Q: How can a binder grip a surface that mixes polar loops, aromatic rings and charges, burying the greasy parts while giving the polar ones partners?

A: That is the problem this site on a Corynebacterium glutathione peroxidase poses for our nanobody. Every structure and binding outcome here is computed, not measured.

Q: These are the sequences, each numbered straight along its chain rather than by an antibody scheme.

Target: MTDNIRNIPLTLNDGTETTLNEIAGDNAVLLVNTASQCGLTPQYEGLQNLQDTYGQRGLTVVGAPCNQFKGQEPGSDEEIRDFVCTRFNATFPLLSKLEVNGPGAHPLYKELTKVADSAGEAGDVAWNFEKFLITPSGAVAARIRPRTEPQEPEVTAAIDATLATS

Starting nanobody: QVQLQESGGGLVQAGGSLRLSCAASGTIISRYATGWYRQAPGKEREFVATINRYGFPGYADSVKGRFTISRDNAKNTVYLQMNSLKPEDTAVYYCAVLLDDDEEDDYWGQGTQVTVSS

This is the structural model for those sequences.
Amino acid sequence: MTDNIRNIPLTLNDGTETTLNEIAGDNAVLLVNTASQCGLTPQYEGLQNLQDTYGQRGLTVVGAPCNQFKGQEPGSDEEIRDFVCTRFNATFPLLSKLEVNGPGAHPLYKELTKVADSAGEAGDVAWNFEKFLITPSGAVAARIRPRTEPQEPEVTAAIDATLATS
Amino acid sequence: QVQLQESGGGLVQAGGSLRLSCAASGTIISRYATGWYRQAPGKEREFVATINRYGFPGYADSVKGRFTISRDNAKNTVYLQMNSLKPEDTAVYYCAVLLDDDEEDDYWGQGTQVTVSS
């Protein structure tokens, strides 16, 4: 039983066993389930811009590839990494492909989906590119739905507020 | 109206090759991910290969190294080159255009039969 979601075991895209605490240290984490074949896939550009803007100020973006939404992430971990790095020059970590909903959901997402968004709605991840902002202490500061672009004011304000309280 | 027409299926000996084509009309397939899926009798439809809008392919483990997906944007056509065919590749092969919107169904062709004899 983990008391802090940042200690839940994870696997990086390269097979390395880790945790959010090991990935991000004392940084806040913006965790986003991703796909390579979605209309929202261009959000990778905005996610990298957030990493560039906030990285030195205490933010780590983490991508969690997931094939559960219309099968839009069918490739291997290697194919996913090659695409994201080549097309978007992403420097933030990617996890090994995982499930976010259903009986096979990764334990991290089983905890995250209990948290409500700003409209008071918890539950299953709604689509590709849903965003969870996780504080250094392991609290979920914001749950941001898929169609909100990474650099929209809602997202940057949540990041600013989270970083200000650390 | 979107229409997807598969062709190139047939009967082939194990170790042989086939090339499937999927000609699309009513949409521009380079704006979407497109791909191939297959369904053997009594089994669920399974992923075979896709090519995303950026031209990057993805493959099921069972076909990686043997199958190659490609797209010709000028002809609005996606292809599946199938080499080193095995009897377990026997299935109806479907072309699909994978829509971005969670509220709309993807477009599917009628399918083309591939039968690999031992």

Each variant changes the incumbent, the best binder so far. If we introduce R53W and G58T, should we expect improvement?

A: No, expect a steep decline. In the binder's CDR2, Arg53 grazes the target's Cys38 and Gly39, and Gly58 its Gly75 and Glu79. The variant has no reliable pose. Added bulk may be responsible, at either position.

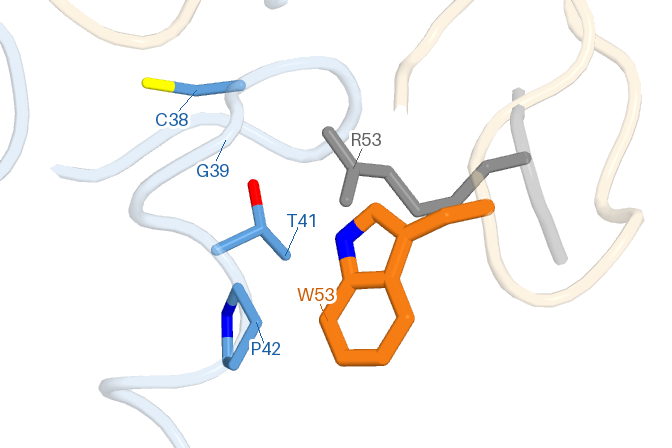
R53W beside the target's Cys38, Gly39, Thr41 and Pro42, with the old side chain gray, the new one orange and target residues blue. The close-ups each come from a single predicted structure, whose polar contacts are dashed; the discussion ignores those that don't recur across predictions.

Q: Does the Y54H variant bind less or more avidly than the incumbent?

A: Far less avidly, by prediction. The binder's Tyr54, in CDR2, rests against the target's Phe83, Arg87 and Phe88. Histidine leaves the pose uncertain, probably because its smaller, more polar ring suits this aromatic patch poorly.

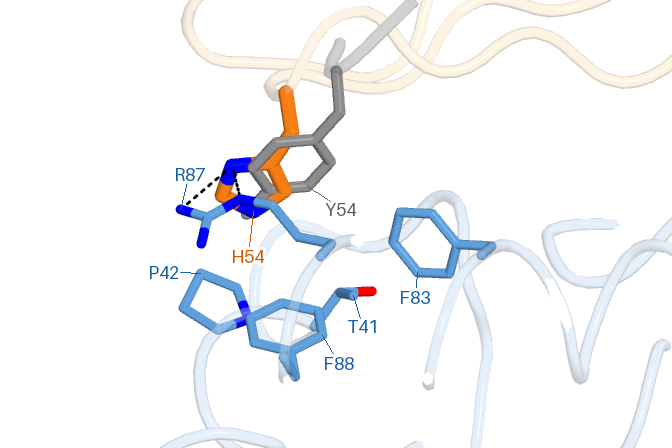
Y54H with the target's Phe83, Arg87 and Phe88.

Q: So if I introduce D102E, does binding go down?

A: No, predicted binding goes up, and the change is kept. Both acids lie against the target's Trp127, but glutamate's extra methylene may help CDR3 settle on the ring. The binder's Asp100 meanwhile trades its hydrogen bond to the target's Gly39 backbone for contact with Cys38.

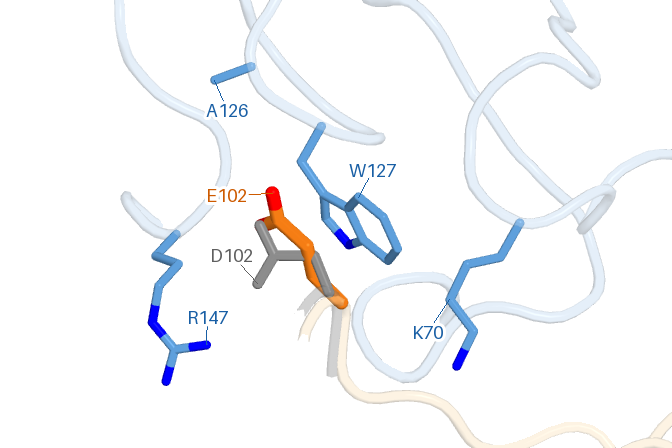
D102E near the target's Trp127 and Arg147.

Q: Should we expect A33P with D101G to improve the binder?

A: Yes, improvement is expected, and both carry forward. In CDR1, Pro33 extends alanine's contact with the target's Gln37 to Cys38 and Gly39. In CDR3, Gly101 loses aspartate's backbone hydrogen bond to the target's Lys70, but the pose shifts and the binder's Tyr37 bonds to that lysine's backbone. A snug proline or a more flexible CDR3 could explain the gain.

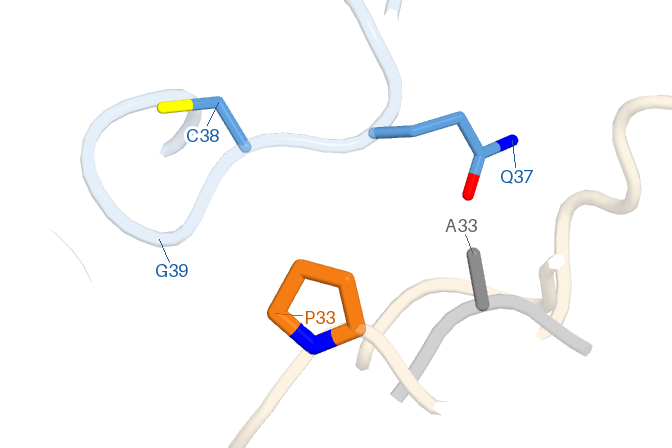
A33P against the target's Gln37, Cys38 and Gly39.

Q: With E104Y and D106N, is binding less or more avid?

A: Less avid, in the prediction. These CDR3 acids form salt bridges, Glu104 to the target's Arg147 and Asp106 to its Lys70. Tyr104 lies on the target's Trp127 instead, and Asn106 finds no lasting partner. The ring contact apparently cannot repay the lost charge pairs.

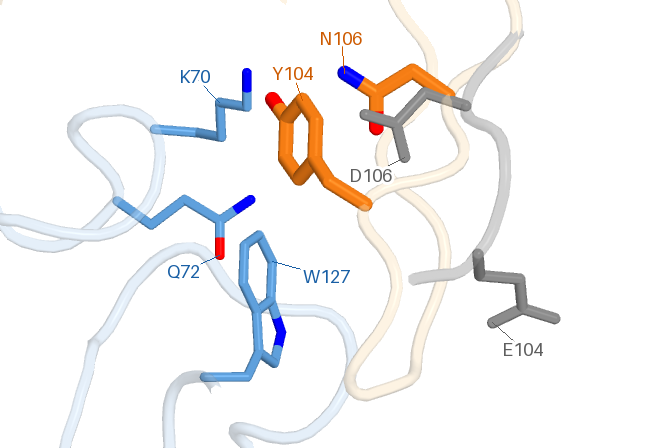
E104Y and D106N near the target's Lys70, Gln72 and Trp127, with the old binder laid onto the new pose.

Q: If I introduce G58Y and E102D, does binding go down?

A: Yes, predicted binding drops sharply. Tyr58 presses on the target's Ser36, Gln37, Pro74 and Gly75, where glycine makes only glancing contact. Asp102 still meets the target's Trp127, but undoes an earlier gain, so crowding at 58 need not be the whole explanation.

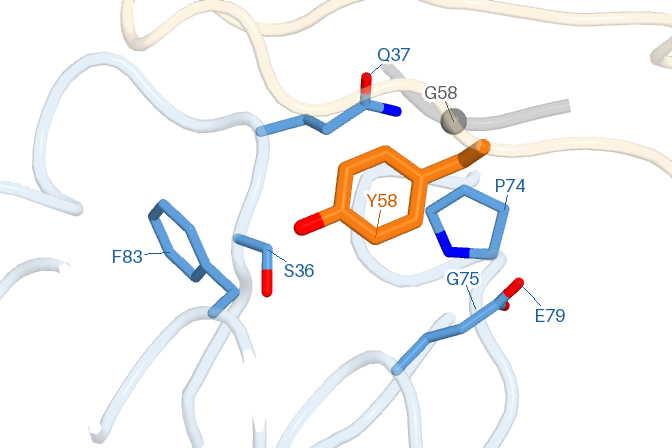
G58Y among the target's Ser36, Gln37, Pro74 and Gly75.

Q: Should we expect improvement from N52S with G58T?

A: No, expect a large decline, with no trustworthy pose. The binder's Asn52, in CDR2, hydrogen-bonds to the target's Ser36 backbone and, through its own backbone, to Gln37. Serine may be too short for the first bond, or Thr58 may crowd the interface.

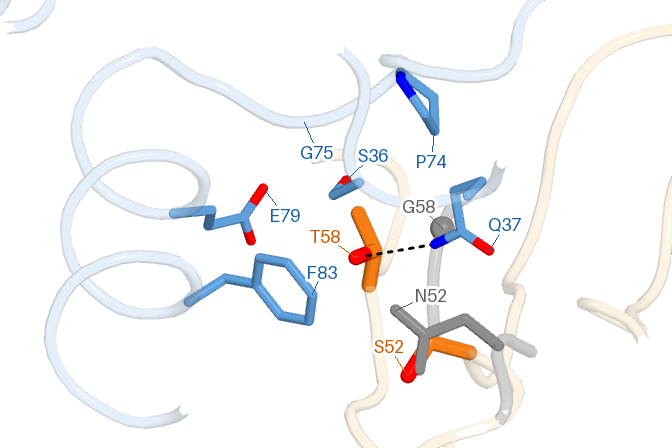
N52S and G58T near the target's Ser36, Gln37 and Pro74.

Q: Does the variant with Y32R and R53M bind less or more avidly?

A: More avidly, as modelled, so it becomes the incumbent. Met53 settles on the target's Gly39 and Pro42, whereas arginine only brushes Pro42. A flexible, uncharged chain plausibly suits that surface. In CDR1, Arg32 skims the target's Gly39, where tyrosine has no steady contact, and the binder's Asp100 regains its Gly39 bond. The credit cannot be divided.

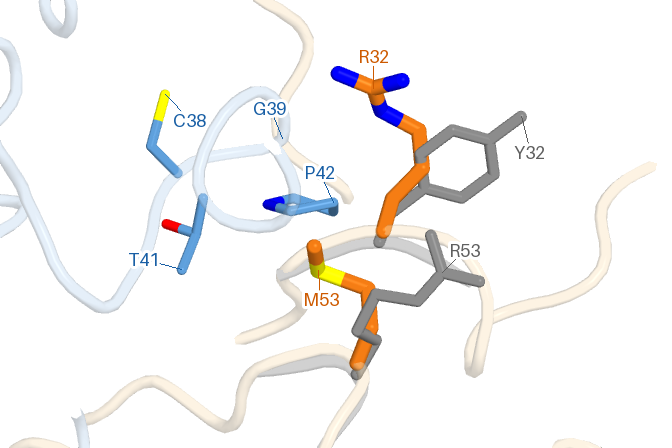
R53M and Y32R beside the target's Gly39 and Pro42.

Q: And with I51P and E103Y, does binding go down?

A: Yes, it is predicted to fall steeply, and the pose becomes unreliable. The binder's Ile51 scarcely reaches the target's Gln37, and Glu103 has no steady partner. Proline may distort the strand entering CDR2, though the contacts cannot establish that.

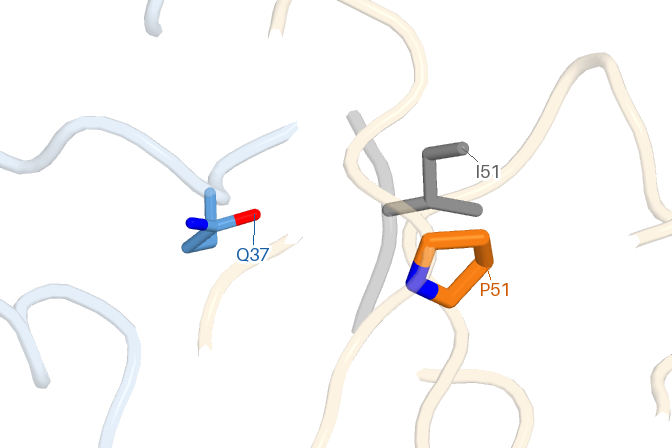
I51P near the target's Gln37.

Q: If we introduce D100N, should we expect improvement?

A: No, expect no meaningful change, so the incumbent stays. Asn100 gives up aspartate's hydrogen bond to the target's Gly39, keeps touching Leu40 and bonds to Trp127 through its backbone. This CDR3 charge looks dispensable.

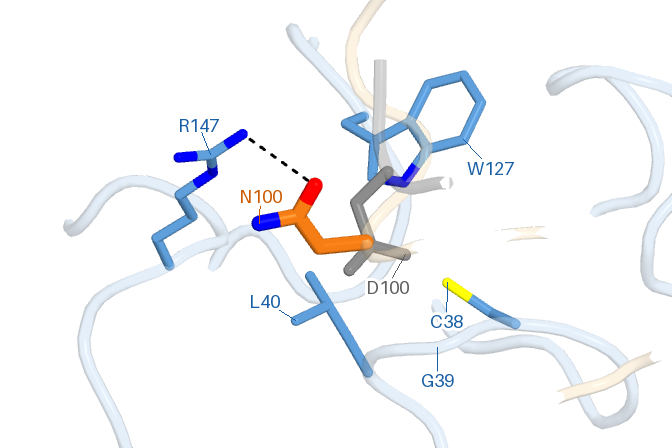
D100N with the target's Gly39, Leu40 and Trp127.

Q: Is the G55D variant a less or more avid binder?

A: About equally avid, by prediction, and it is not kept. Neither residue at this CDR2 position makes lasting contact with the target.

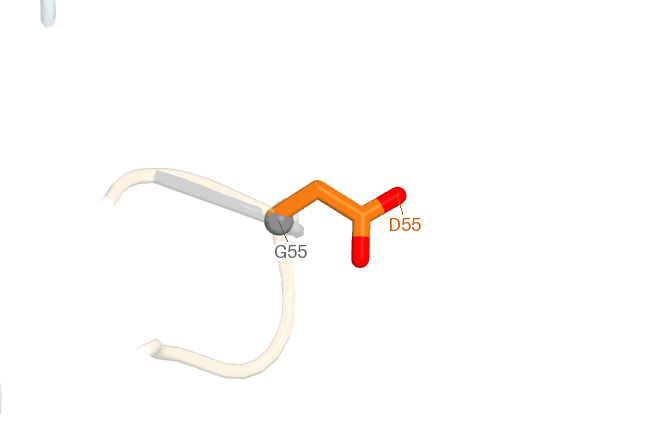
G55D, with no target residue close enough to draw.

Q: If I introduce I51Y and G101A, does binding go down?

A: No, predicted binding holds steady, and the incumbent remains. Tyr51, like isoleucine, only grazes the target's Gln37. Ala101 brushes the target's Lys70 and Trp127 as glycine does, plus Arg147. The binder's Asp100 loses its Gly39 bond, while its framework Phe47 gains contact with the target's Gly71.

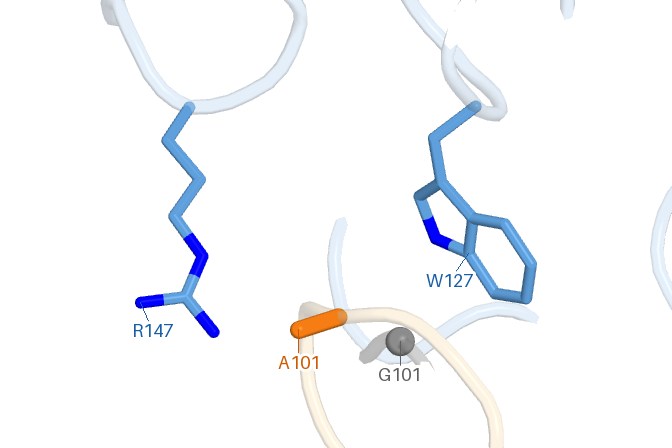
G101A near the target's Trp127 and Arg147.

Q: Should we expect P33L with G101Q to help?

A: No, expect a large decline. Leu33 keeps proline's contacts with the target's Gln37 and Cys38 but swaps Gly39 for Gln72, while Gln101 adds only a glancing touch on Arg147. The binder's Asp100 loses its Gly39 bond. Either larger side chain might unseat the loops.

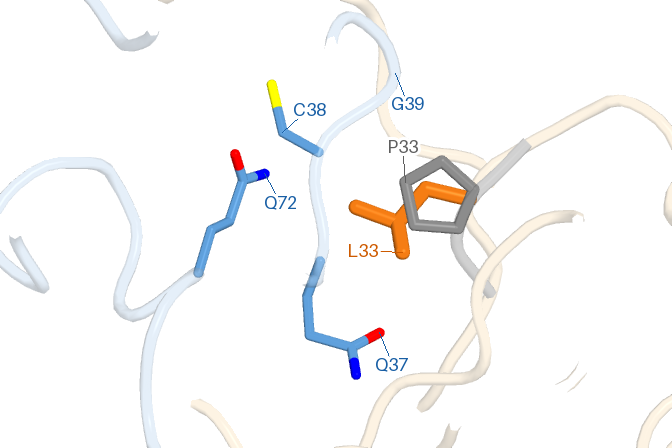
P33L with the target's Gln37, Cys38, Gly39 and Gln72.

Q: Do Y54F and G101D make binding less or more avid?

A: Less avid, as computed. Phe54 keeps tyrosine's contacts with the target's Pro42, Phe83, Arg87 and Phe88, and Asp101 touches the target only lightly. The binder's Asn52 leaves the target's Phe83, and Asp100 loses its Gly39 bond. The missing hydroxyl or the restored aspartate could be responsible.

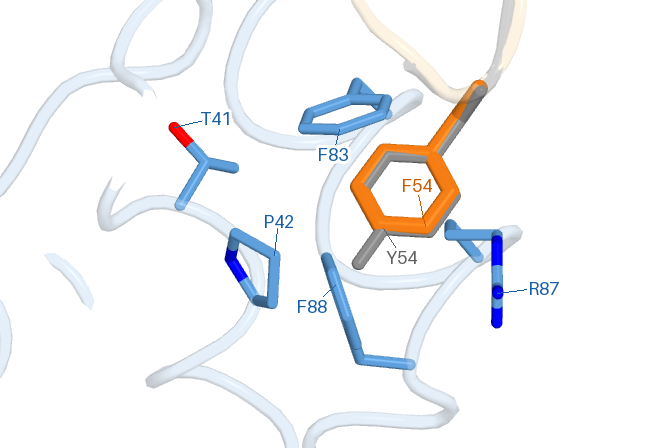
Y54F against the target's Pro42, Phe83, Arg87 and Phe88.

Q: So if I introduce G58L and Y59N, does binding go down?

A: Yes, predicted binding drops a long way. Leu58 pushes against the target's Gln37, Pro74, Gly75 and Glu79, Asn59 loses tyrosine's light touch on Pro74, and the binder's Phe56 leaves the target's Ser36. Threonine, tyrosine and leucine at 58 all accompany large declines, suggesting little room there, although none appears alone.

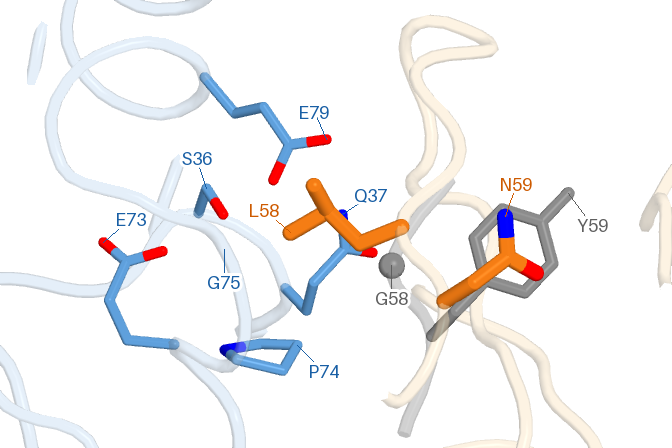
G58L and Y59N near the target's Gln37, Pro74, Gly75 and Glu79.

Q: If we introduce D100V, should we expect improvement?

A: No, expect much the same binding, so aspartate stays. Valine cannot make the side-chain bond to the target's Gly39, but it contacts Gly39, Leu40 and Arg147, bonding to the last through its backbone. Packing seems able to substitute here.

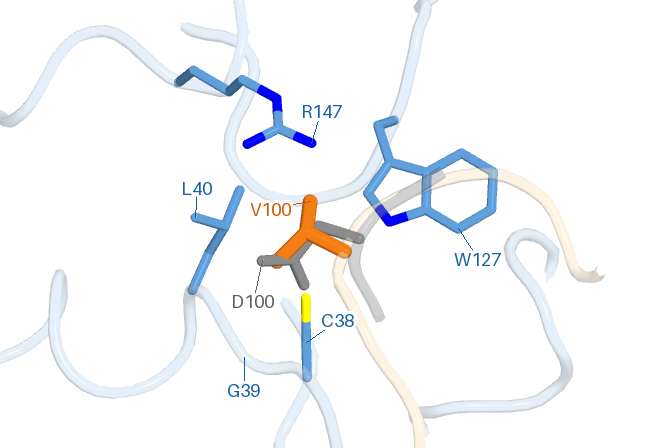
D100V with the target's Gly39, Leu40 and Arg147.

Q: Does the variant with I29L and E103D bind less or more avidly?

A: More avidly, by prediction, and both changes are kept. Neither position, in CDR1 or CDR3, steadily touches the target before or after. Elsewhere, the binder's Leu98 gains contact with the target's Lys70 and Glu102 with Phe69, while Thr50 loses a hydrogen bond to Gln37. Any benefit is presumably indirect, through loop shape.

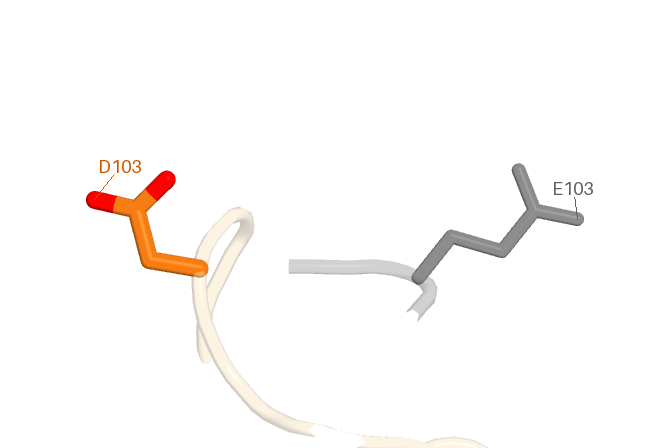
E103D, with the old binder laid onto the new pose and no target residue close enough to draw.

Q: If I introduce L98E and G101Q, does binding go down?

A: Yes, predicted binding drops. Glu98 exchanges leucine's packing against the target's Lys70 for hydrogen bonds to Gly39 and Gln72, and Gln101 engages the target's Leu40 and Trp127. The backbone bonds from binder positions 99 and 101 to Lys70 disappear, as does Asp100's hold on Gly39. The new contacts seem poor compensation.

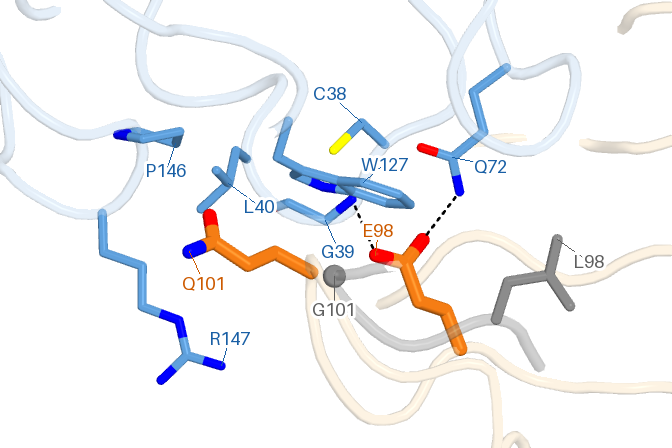
G101Q and L98E near the target's Gly39, Leu40, Gln72 and Trp127.

Q: Which design is best overall?

A: The one carrying I29L, Y32R, A33P, R53M, D101G, D102E and E103D. It has a confidently modelled interface and is predicted to bind far better than the start.

Final nanobody: QVQLQESGGGLVQAGGSLRLSCAASGTILSRRPTGWYRQAPGKEREFVATINMYGFPGYADSVKGRFTISRDNAKNTVYLQMNSLKPEDTAVYYCAVLLDGEDEDDYWGQGTQVTVSS

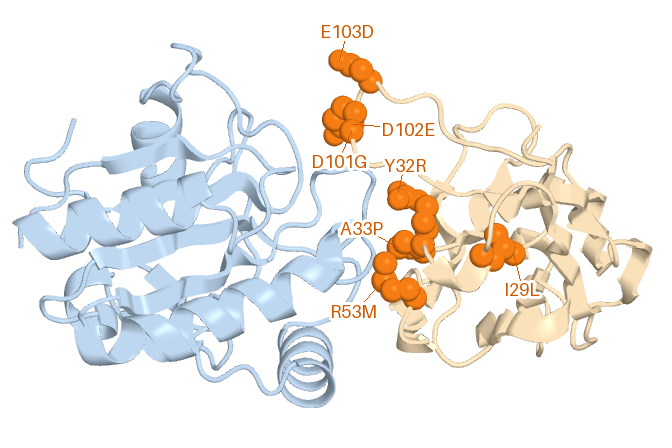
The final complex, with the target pale blue, the binder pale orange and side chains that differ from the start as orange spheres.

Q: What does this target want from a binder?

A: The predictions favor a close fit along the target's loop from Ser36 to Gly39, with compact proline at binder position 33, hydrogen-bonding asparagine at 52 and flexible, nonpolar methionine at 53. The target's Phe83 is met by the binder's aromatic Tyr54 and Phe56, and its Pro74 and Glu79 by framework Phe47 and Lys64.

In CDR3, they favor glutamate at 102 against the target's Trp127, and a hold on its Lys70 through Leu98 packing, backbone bonds from 99 and 101, and the charge of Asp106. Position 101 fares best in variants with glycine or alanine, while 100 tolerates asparagine or valine.

They disfavor histidine at 54 and, less certainly because the changes come in pairs, bulk at 58, proline at 51 and removing the acids at 104 and 106 together. Extra contacts alone do not ensure better predicted binding.